Interviewer: The target is a nucleotidyltransferase family protein from Gleimia hominis: MTVLKDNGMYDPAVFGSSARQEDSDQSDLDIVVSTDKPLGFFSLAVVQEKLSNLVGVPVDLVYRQSLLPDVSKQIEQESIAI

The starting nanobody is: QVQLVESGGGVVQAGGSLRLSCAASGSTSNIAAEAWYRQAPGNVRRLVAAINVRDGDPNYEDSVRGRFTISRDNAENTVSLQMNSLKPEDTAIYYCNVMKLRRRYGYYKSSWGQGTQVTVSS

Structure prediction before any mutation:
């Protein structure tokens, strides 16, 4: 996905209620990505905006590198690579 | 949970001004950033302005820079968007957004308001 690649983000996966197929049509989509250089809030918001418009629902981006260890394990178990 | 209520939308002539407000209530701790987005008819939703809660540093999309001002009132837990020199192109539904740190998980999650209509007639 070019939007992610242009911003140094790689290995995207869906997690949370969407990955468990428990979401409603109006639920946010949670996407975890890897990055070597996290963006500031405005730049992150721009990337989330672009992704949201591509997928048709609000997107929250989460950095793997920021996750607490037990949360990281939980997300790895349920995530679906995209 | 955070509840967001936008207000201040309406109909205004080109060249006029409006001030939007967004009141946050509920679980408002750990809000890191607040933003305004807009969606014009037939178009995708676009970021307009954002403000970092900790240092108050604002950022703007190029088409509104110099005309719009985002500000935050820490005492009232509100974020505002002062819109001056309005153009018909600014016609859209304006949405408030907050990014809140979920400390237990180590990541941020967005909450959205329901939107307020701004209509700029020529």

Designer: Every structure and outcome here is a computed prediction, untested by experiment.

Interviewer: Numbering each chain sequentially, the first variant changes the binder by Asn59Leu in CDR2 and Tyr108Leu in CDR3. Asn59 rests against the target's Phe42, and Tyr108 against its Phe41. What happens?

Designer: Predicted binding is greatly reduced, and no reliable complex emerges. Leucine may be a poor substitute for an aromatic ring against Phe41, though either mutation could be responsible. The starting design remains the template, meaning the best so far, on which each variant is built.

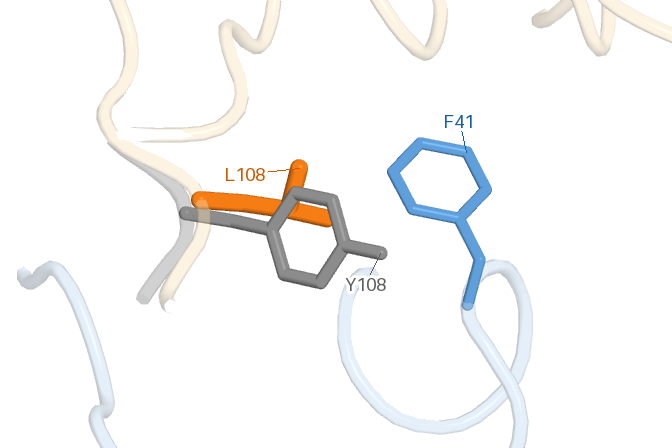
Tyr108Leu beside target Phe41, with the old side chain gray, the new one orange and target residues blue. Throughout, dashed lines are the polar contacts of just the one model drawn; the text follows the consensus of the predictions, so the two can differ.

Interviewer: What about Arg104Gln with Gly106Pro, both in CDR3? Arg104 grazes target Leu68 and Val71, while the Gly106 backbone hydrogen-bonds to target Ser66.

Designer: Predicted affinity falls steeply, and the binder's placement becomes uncertain. Proline restricts the backbone and lacks an amide hydrogen, so it may disrupt the loop where it meets Ser66.

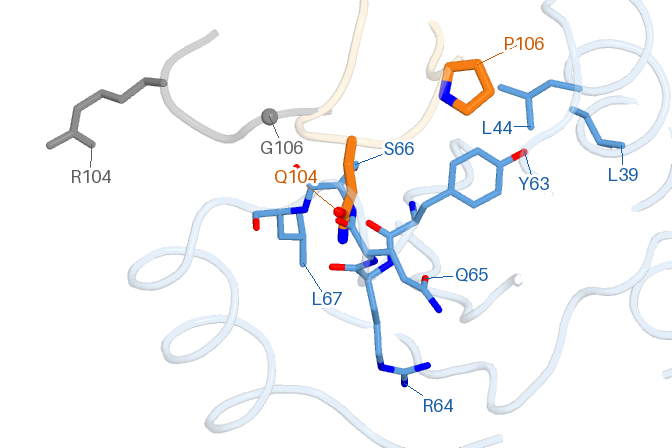
Arg104Gln and Gly106Pro overlaid on the template's pose, with target residues including Ser66 and Leu67.

Interviewer: Staying in CDR3, take Leu101Trp and Tyr105Arg. Leu101 has no consistent contact, and Tyr105 lies against target Val71.

Designer: This variant is predicted to bind better and becomes the template. Trp101 just brushes target Ser66, while Arg105 keeps the Val71 contact, probably through the hydrocarbon part of its side chain. These contacts do not explain the gain.

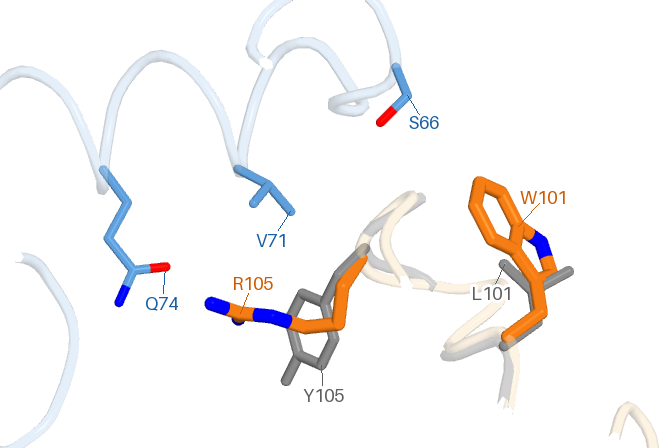
Tyr105Arg and Leu101Trp with target Ser66, Val71 and Gln74.

Interviewer: How do Ala33Leu in CDR1 and Asp57Thr in CDR2 fare? Ala33 touches target Phe41, and Asp57 has no regular partner.

Designer: Predicted binding is improved, so both join the template. Leu33 still meets Phe41, Thr57 makes no lasting contact, and binder Arg105 gains a hydrogen bond between its backbone and that of target Leu68. Leucine plausibly covers the aromatic ring better than alanine, but its effect cannot be separated from that of Thr57.

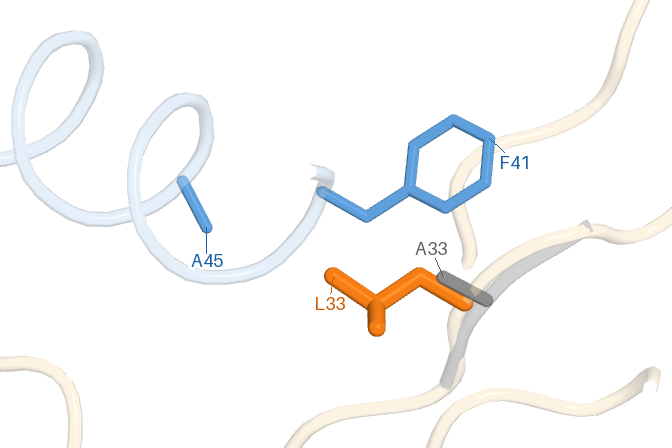
Ala33Leu with target Phe41 and Ala45.

Interviewer: Next come Tyr107His and Ser110Tyr in CDR3. Tyr107 nestles among target Phe15, Val62 and Leu67, and Ser110 hydrogen-bonds to target Asp60 through both backbone and side chain.

Designer: The predicted effect is strongly negative, with no dependable binding geometry. The smaller, more polar histidine probably fits that hydrophobic patch less well, and tyrosine may be too long to reproduce serine's side-chain bond.

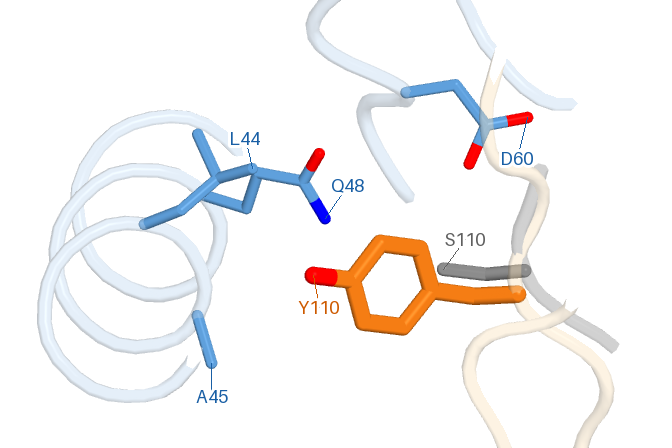
Ser110Tyr with target Leu44, Ala45, Gln48 and Asp60.

Interviewer: And Asn59Thr with Lys109Ser? Asn59 contacts target Phe42, while Lys109 in CDR3 forms salt bridges with target Asp30 and Asp60.

Designer: That pair is predicted to bind far worse, and the complex is too uncertain to interpret. Serine has neither lysine's charge nor its reach, so leaving the aspartates unpaired is a likely contributor.

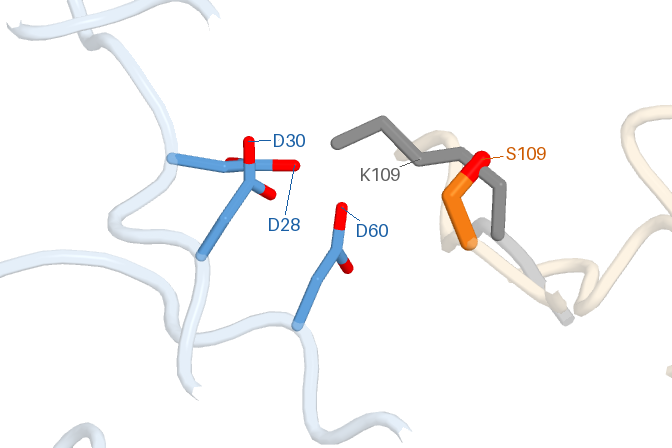
Lys109Ser with target Asp28, Asp30 and Asp60.

Interviewer: Binder Leu33 and Asn59 sit on target Phe41 and Phe42, respectively. What if they trade side chains, as Leu33Asn and Asn59Leu?

Designer: Predicted affinity drops sharply. Both new residues keep their phenylalanine contacts, but binder Leu47 loses target Phe42, binder Met99 loses target Leu44, and the Arg105 backbone bond to target Leu68 disappears. A polar amide at 33 may suit this oily surface poorly, and the swap seems to unsettle the wider interface.

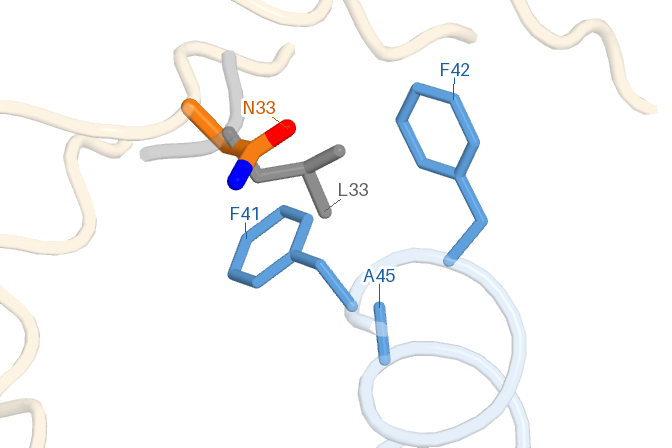
Leu33Asn with target Phe41, Phe42 and Ala45.

Interviewer: Consider Arg103His and Gly106Asn in CDR3. Arg103 only skims target Leu68, and Gly106 has its backbone bond to target Ser66.

Designer: Predicted binding is much reduced. His103 has no stable contact. Asn106 keeps the bond, adds another to the Ser66 backbone and leans on Leu68, while binder Arg105 loses its backbone bond to Leu68. The cause is unclear, and added contacts evidently need not mean a better design.

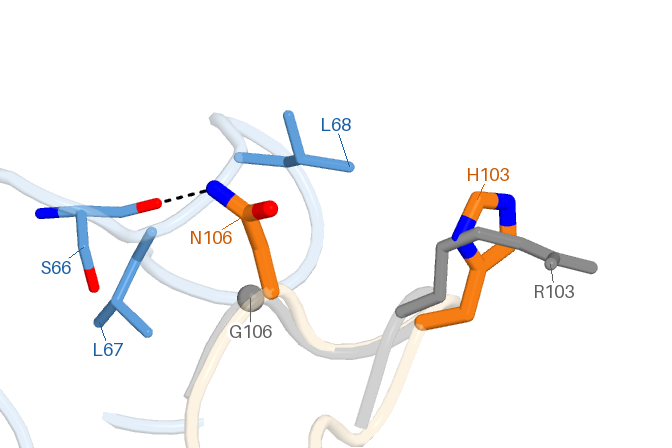
Gly106Asn and Arg103His with target Ser66, Leu67 and Leu68.

Interviewer: What comes of Asn59Ser plus Arg105His? Asn59 adjoins target Phe42. In this template, Arg105 touches target Val71 and hydrogen-bonds to target Gln74 and the Leu68 backbone.

Designer: There is a large fall in predicted affinity. His105 retains Val71 and Leu68 but loses Gln74, perhaps for lack of reach. Ser59 still touches Phe42, a contact that binder Leu33 gains and binder Leu47 loses. Either disturbance could matter.

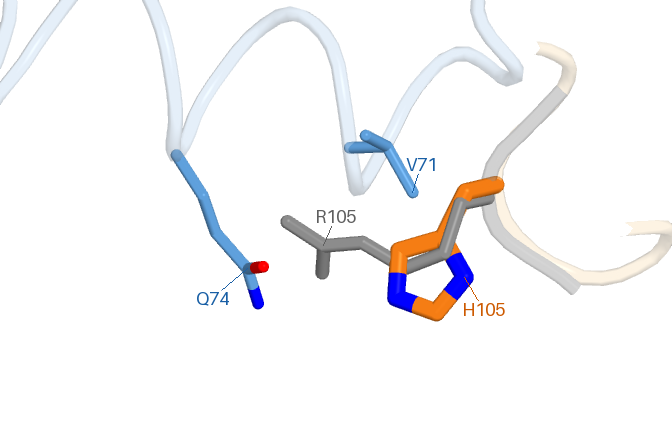
Arg105His with target Val71 and Gln74.

Interviewer: Now Leu33Ala comes with Asn52Tyr in CDR2. Leu33 presses on target Phe41, which Asn52 scarcely reaches.

Designer: The variant is predicted to bind much worse. Both new residues contact Phe41, and Tyr52 also hydrogen-bonds to its backbone. Yet binder Met99 again loses target Leu44, and binder Arg105 its bond to target Leu68. The same losses accompany Asn33, suggesting that leucine helps seat the binder.

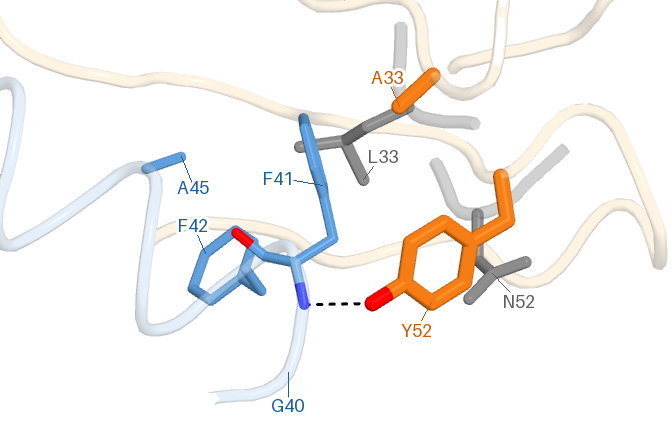
Asn52Tyr and Leu33Ala with target Gly40, Phe41, Phe42 and Ala45.

Interviewer: How about Ala32Gln in CDR1 with Ser110Phe? Ala32 touches target Phe41, and Ser110 bonds to target Asp60.

Designer: The predicted effect is negative. Gln32 stays on Phe41. Phe110 keeps the backbone bond and settles against target Ala45 and Gln48, but has no hydroxyl for Asp60. Binder Met99 shifts from target Leu44 to Phe41, and binder Arg105 loses its bond to target Gln74. The new packing apparently fails to repay those losses.

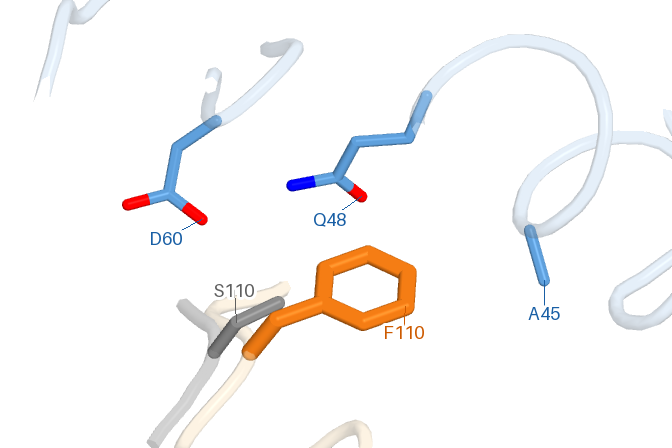
Ser110Phe with target Ala45, Gln48 and Asp60.

Interviewer: Asn59Asp and Gly106Met alter the residues facing target Phe42 and Ser66, respectively. What is the result?

Designer: Predicted binding is severely reduced, with no trustworthy arrangement of the two proteins. A charge beside the phenylalanine could be costly, as could a long side chain where glycine lets the loop approach closely.

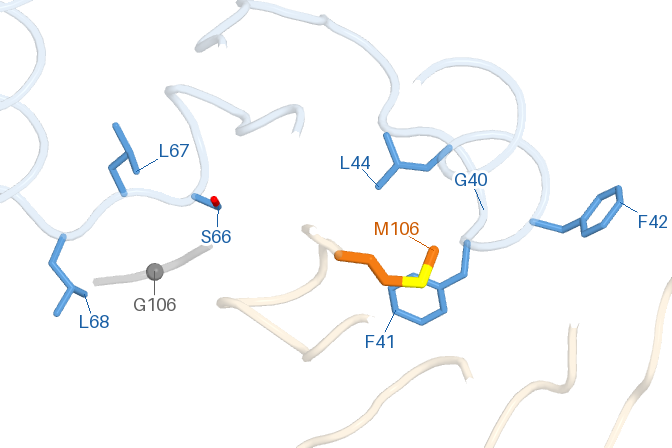
Gly106Met overlaid on the template's pose, with target residues including Phe41, Ser66 and Leu68.

Interviewer: And Asn59Ser with Gly106Asp, at those same contacts with target Phe42 and Ser66?

Designer: Predicted affinity again falls a long way, and the binder finds no convincing position. Aspartate may be hard to bury near the target's Leu67 and Leu68. However, Ser59 also appears in an earlier unfavorable variant, so it may share the blame.

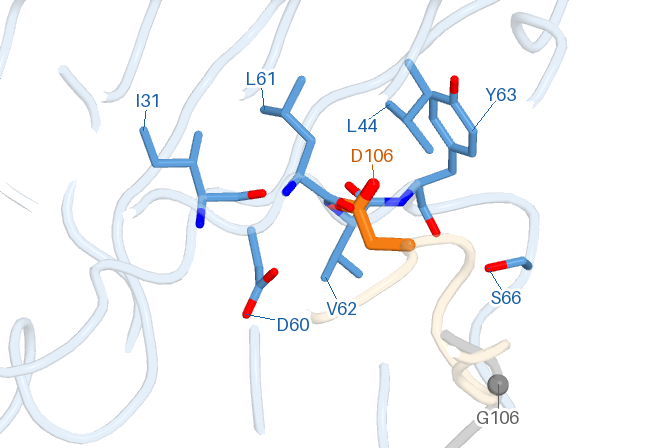
Gly106Asp overlaid on the template's pose, with target residues including Asp60, Val62 and Ser66.

Interviewer: What do Leu33Val and Met99Gln do? Leu33 lies on target Phe41, and Met99 in CDR3 on target Leu44.

Designer: They greatly reduce predicted binding. Val33 keeps Phe41, but Gln99 only grazes target Gln48 and Asp60. Binder Ala32 loses Phe41, and binder Arg105 loses its bond to target Leu68. Shortening one side chain and making the other polar probably leaves this hydrophobic helix less well covered.

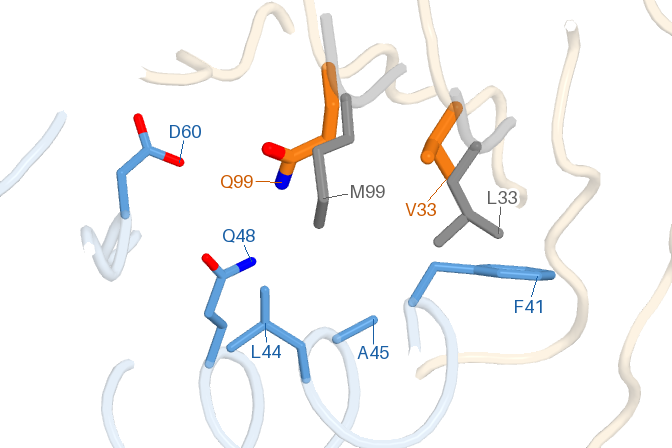
Met99Gln and Leu33Val with target Phe41, Leu44, Ala45, Gln48 and Asp60.

Interviewer: Suppose Met99Gln is paired with Arg104Pro instead. Met99 meets target Leu44, and Arg104 lightly touches target Leu68 and Val71.

Designer: The predicted effect is heavily negative, and no new contacts can be read with confidence. Glutamine may again sacrifice hydrophobic packing, while proline could distort CDR3 even from a position with little direct contact.

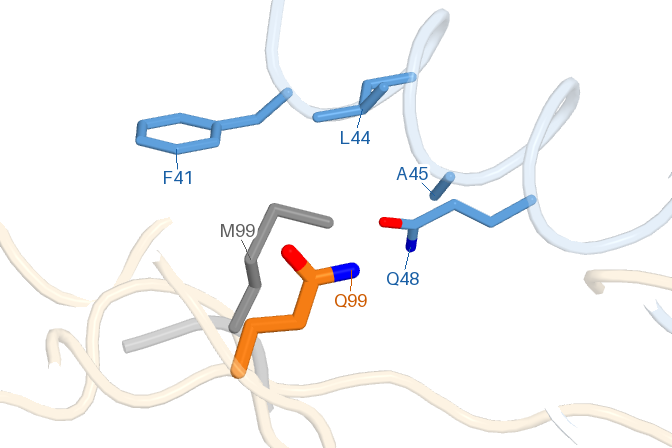
Met99Gln with target Phe41, Leu44, Ala45 and Gln48.

Interviewer: Then there is Arg104Lys with Tyr107Ala. Arg104 brushes target Leu68 and Val71, while Tyr107 occupies the target's Phe15, Val62 and Leu67 patch.

Designer: This one is predicted to bind far worse, without a well-defined complex. Lysine preserves the charge, so removing the ring from that patch seems the likelier cause.

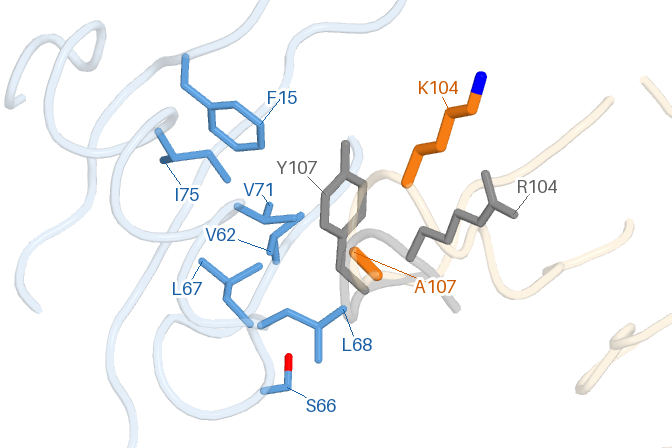
Tyr107Ala and Arg104Lys with target residues including Phe15, Val62, Leu67 and Val71.

Interviewer: What follows from Arg105Tyr and Gly106Leu? Arg105 engages target Leu68, Val71 and Gln74, and Gly106 bonds to target Ser66.

Designer: Predicted affinity falls drastically, leaving the binding mode unresolved. Tyrosine at 105 is compatible with the starting complex, which points suspicion toward leucine's bulk at 106, although losing arginine may add to the cost.

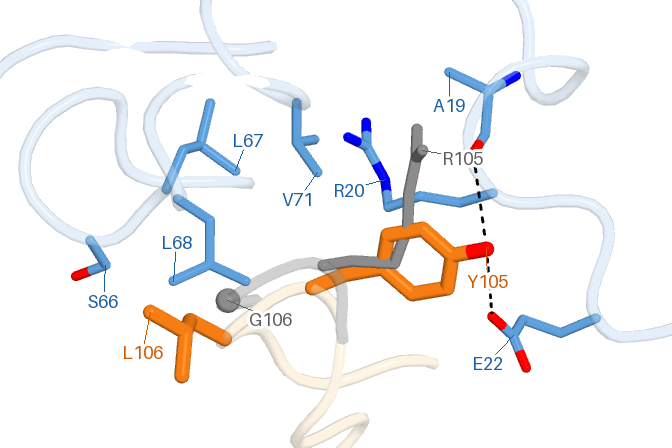
Arg105Tyr and Gly106Leu with target residues including Ser66, Leu67, Leu68 and Val71.

Interviewer: How does Gly106Ser with Ser110Thr compare? Gly106 hydrogen-bonds to target Ser66, and Ser110 to target Asp60.

Designer: Predicted affinity rises, and both mutations enter the template. Ser106 keeps the Ser66 bond, tucks against target Leu67 and Leu68, and hydrogen-bonds to the Leu68 backbone. Thr110 preserves the Asp60 bonds. Binder Arg105 gives up its Leu68 bond and its contact with target Val71. Serine may be small enough to fit while adding a useful hydroxyl, though threonine could contribute too.

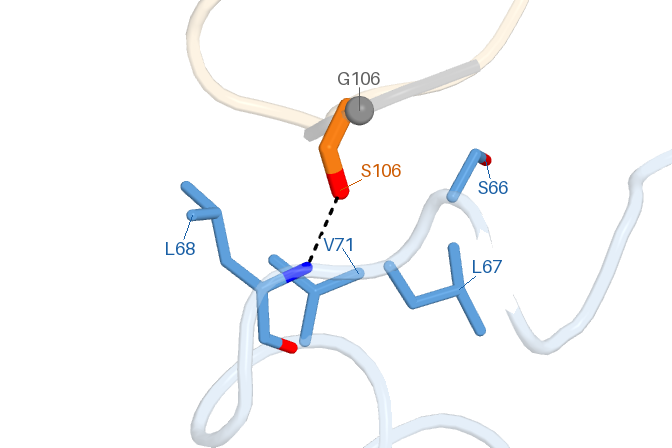
Gly106Ser with target Ser66, Leu67, Leu68 and Val71.

Interviewer: And Ser106Leu with Tyr108Phe? Ser106 lies along target Ser66 to Leu68, and Tyr108 rests on target Phe41.

Designer: Predicted binding is reduced by a wide margin, and the binder cannot be placed reliably. Phenylalanine keeps the ring, whereas leucine adds bulk and removes a hydrogen-bonding group. That makes position 106 the stronger suspect, without ruling out a role for tyrosine's hydroxyl.

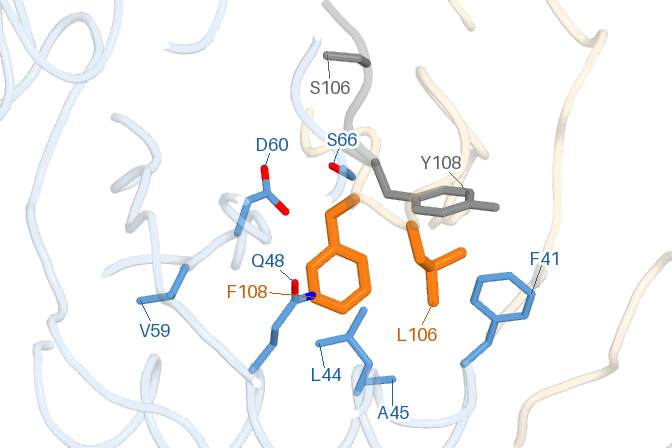
Tyr108Phe and Ser106Leu overlaid on the template's pose, with target residues including Phe41, Leu44 and Ser66.

Interviewer: Which design is best overall?

Designer: The one carrying Ala33Leu, Asp57Thr, Leu101Trp, Tyr105Arg, Gly106Ser and Ser110Thr. Its interface is confidently modelled, and it is predicted to bind far better than the starting nanobody. Its sequence is: QVQLVESGGGVVQAGGSLRLSCAASGSTSNIALEAWYRQAPGNVRRLVAAINVRDGTPNYEDSVRGRFTISRDNAENTVSLQMNSLKPEDTAIYYCNVMKWRRRRSYYKTSWGQGTQVTVSS

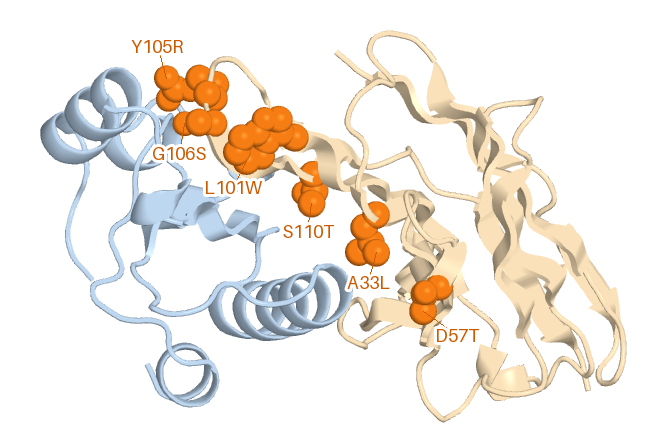
The final complex, with the target pale blue, the binder pale orange and side chains that differ from the start as orange spheres.

Interviewer: So what does this target want from a binder?

Designer: The predictions favor hydrophobic cover for the target helix bearing Phe41, Phe42, Leu44 and Ala45, supplied by binder Ala32, Leu33, Leu47, Ala50, Met99 and Tyr108, with Asn59 retained beside Phe42. Farther along, the framework backbone at binder Arg45 and Leu47 hydrogen-bonds to target Asn53 and Glu49.

In CDR3, they favor arginine at 105 reaching target Gln74, a small serine at 106 against target Ser66 to Leu68, and a tyrosine ring at 107 on target Phe15, Val62 and Leu67. The target's acidic Asp28, Asp30 and Asp60 suit a positive lysine at 109, with a small hydroxyl-bearing residue at 110 for Asp60.

Because the mutations come in pairs, these individual preferences remain inferences. With that caution, the predictions favor avoiding proline at 104 or 106, anything larger than serine at 106, aromatic rings at 110, shorter or polar replacements at 33 and 99, and the loss of the binder's Asn59, Tyr107, Tyr108 or Lys109.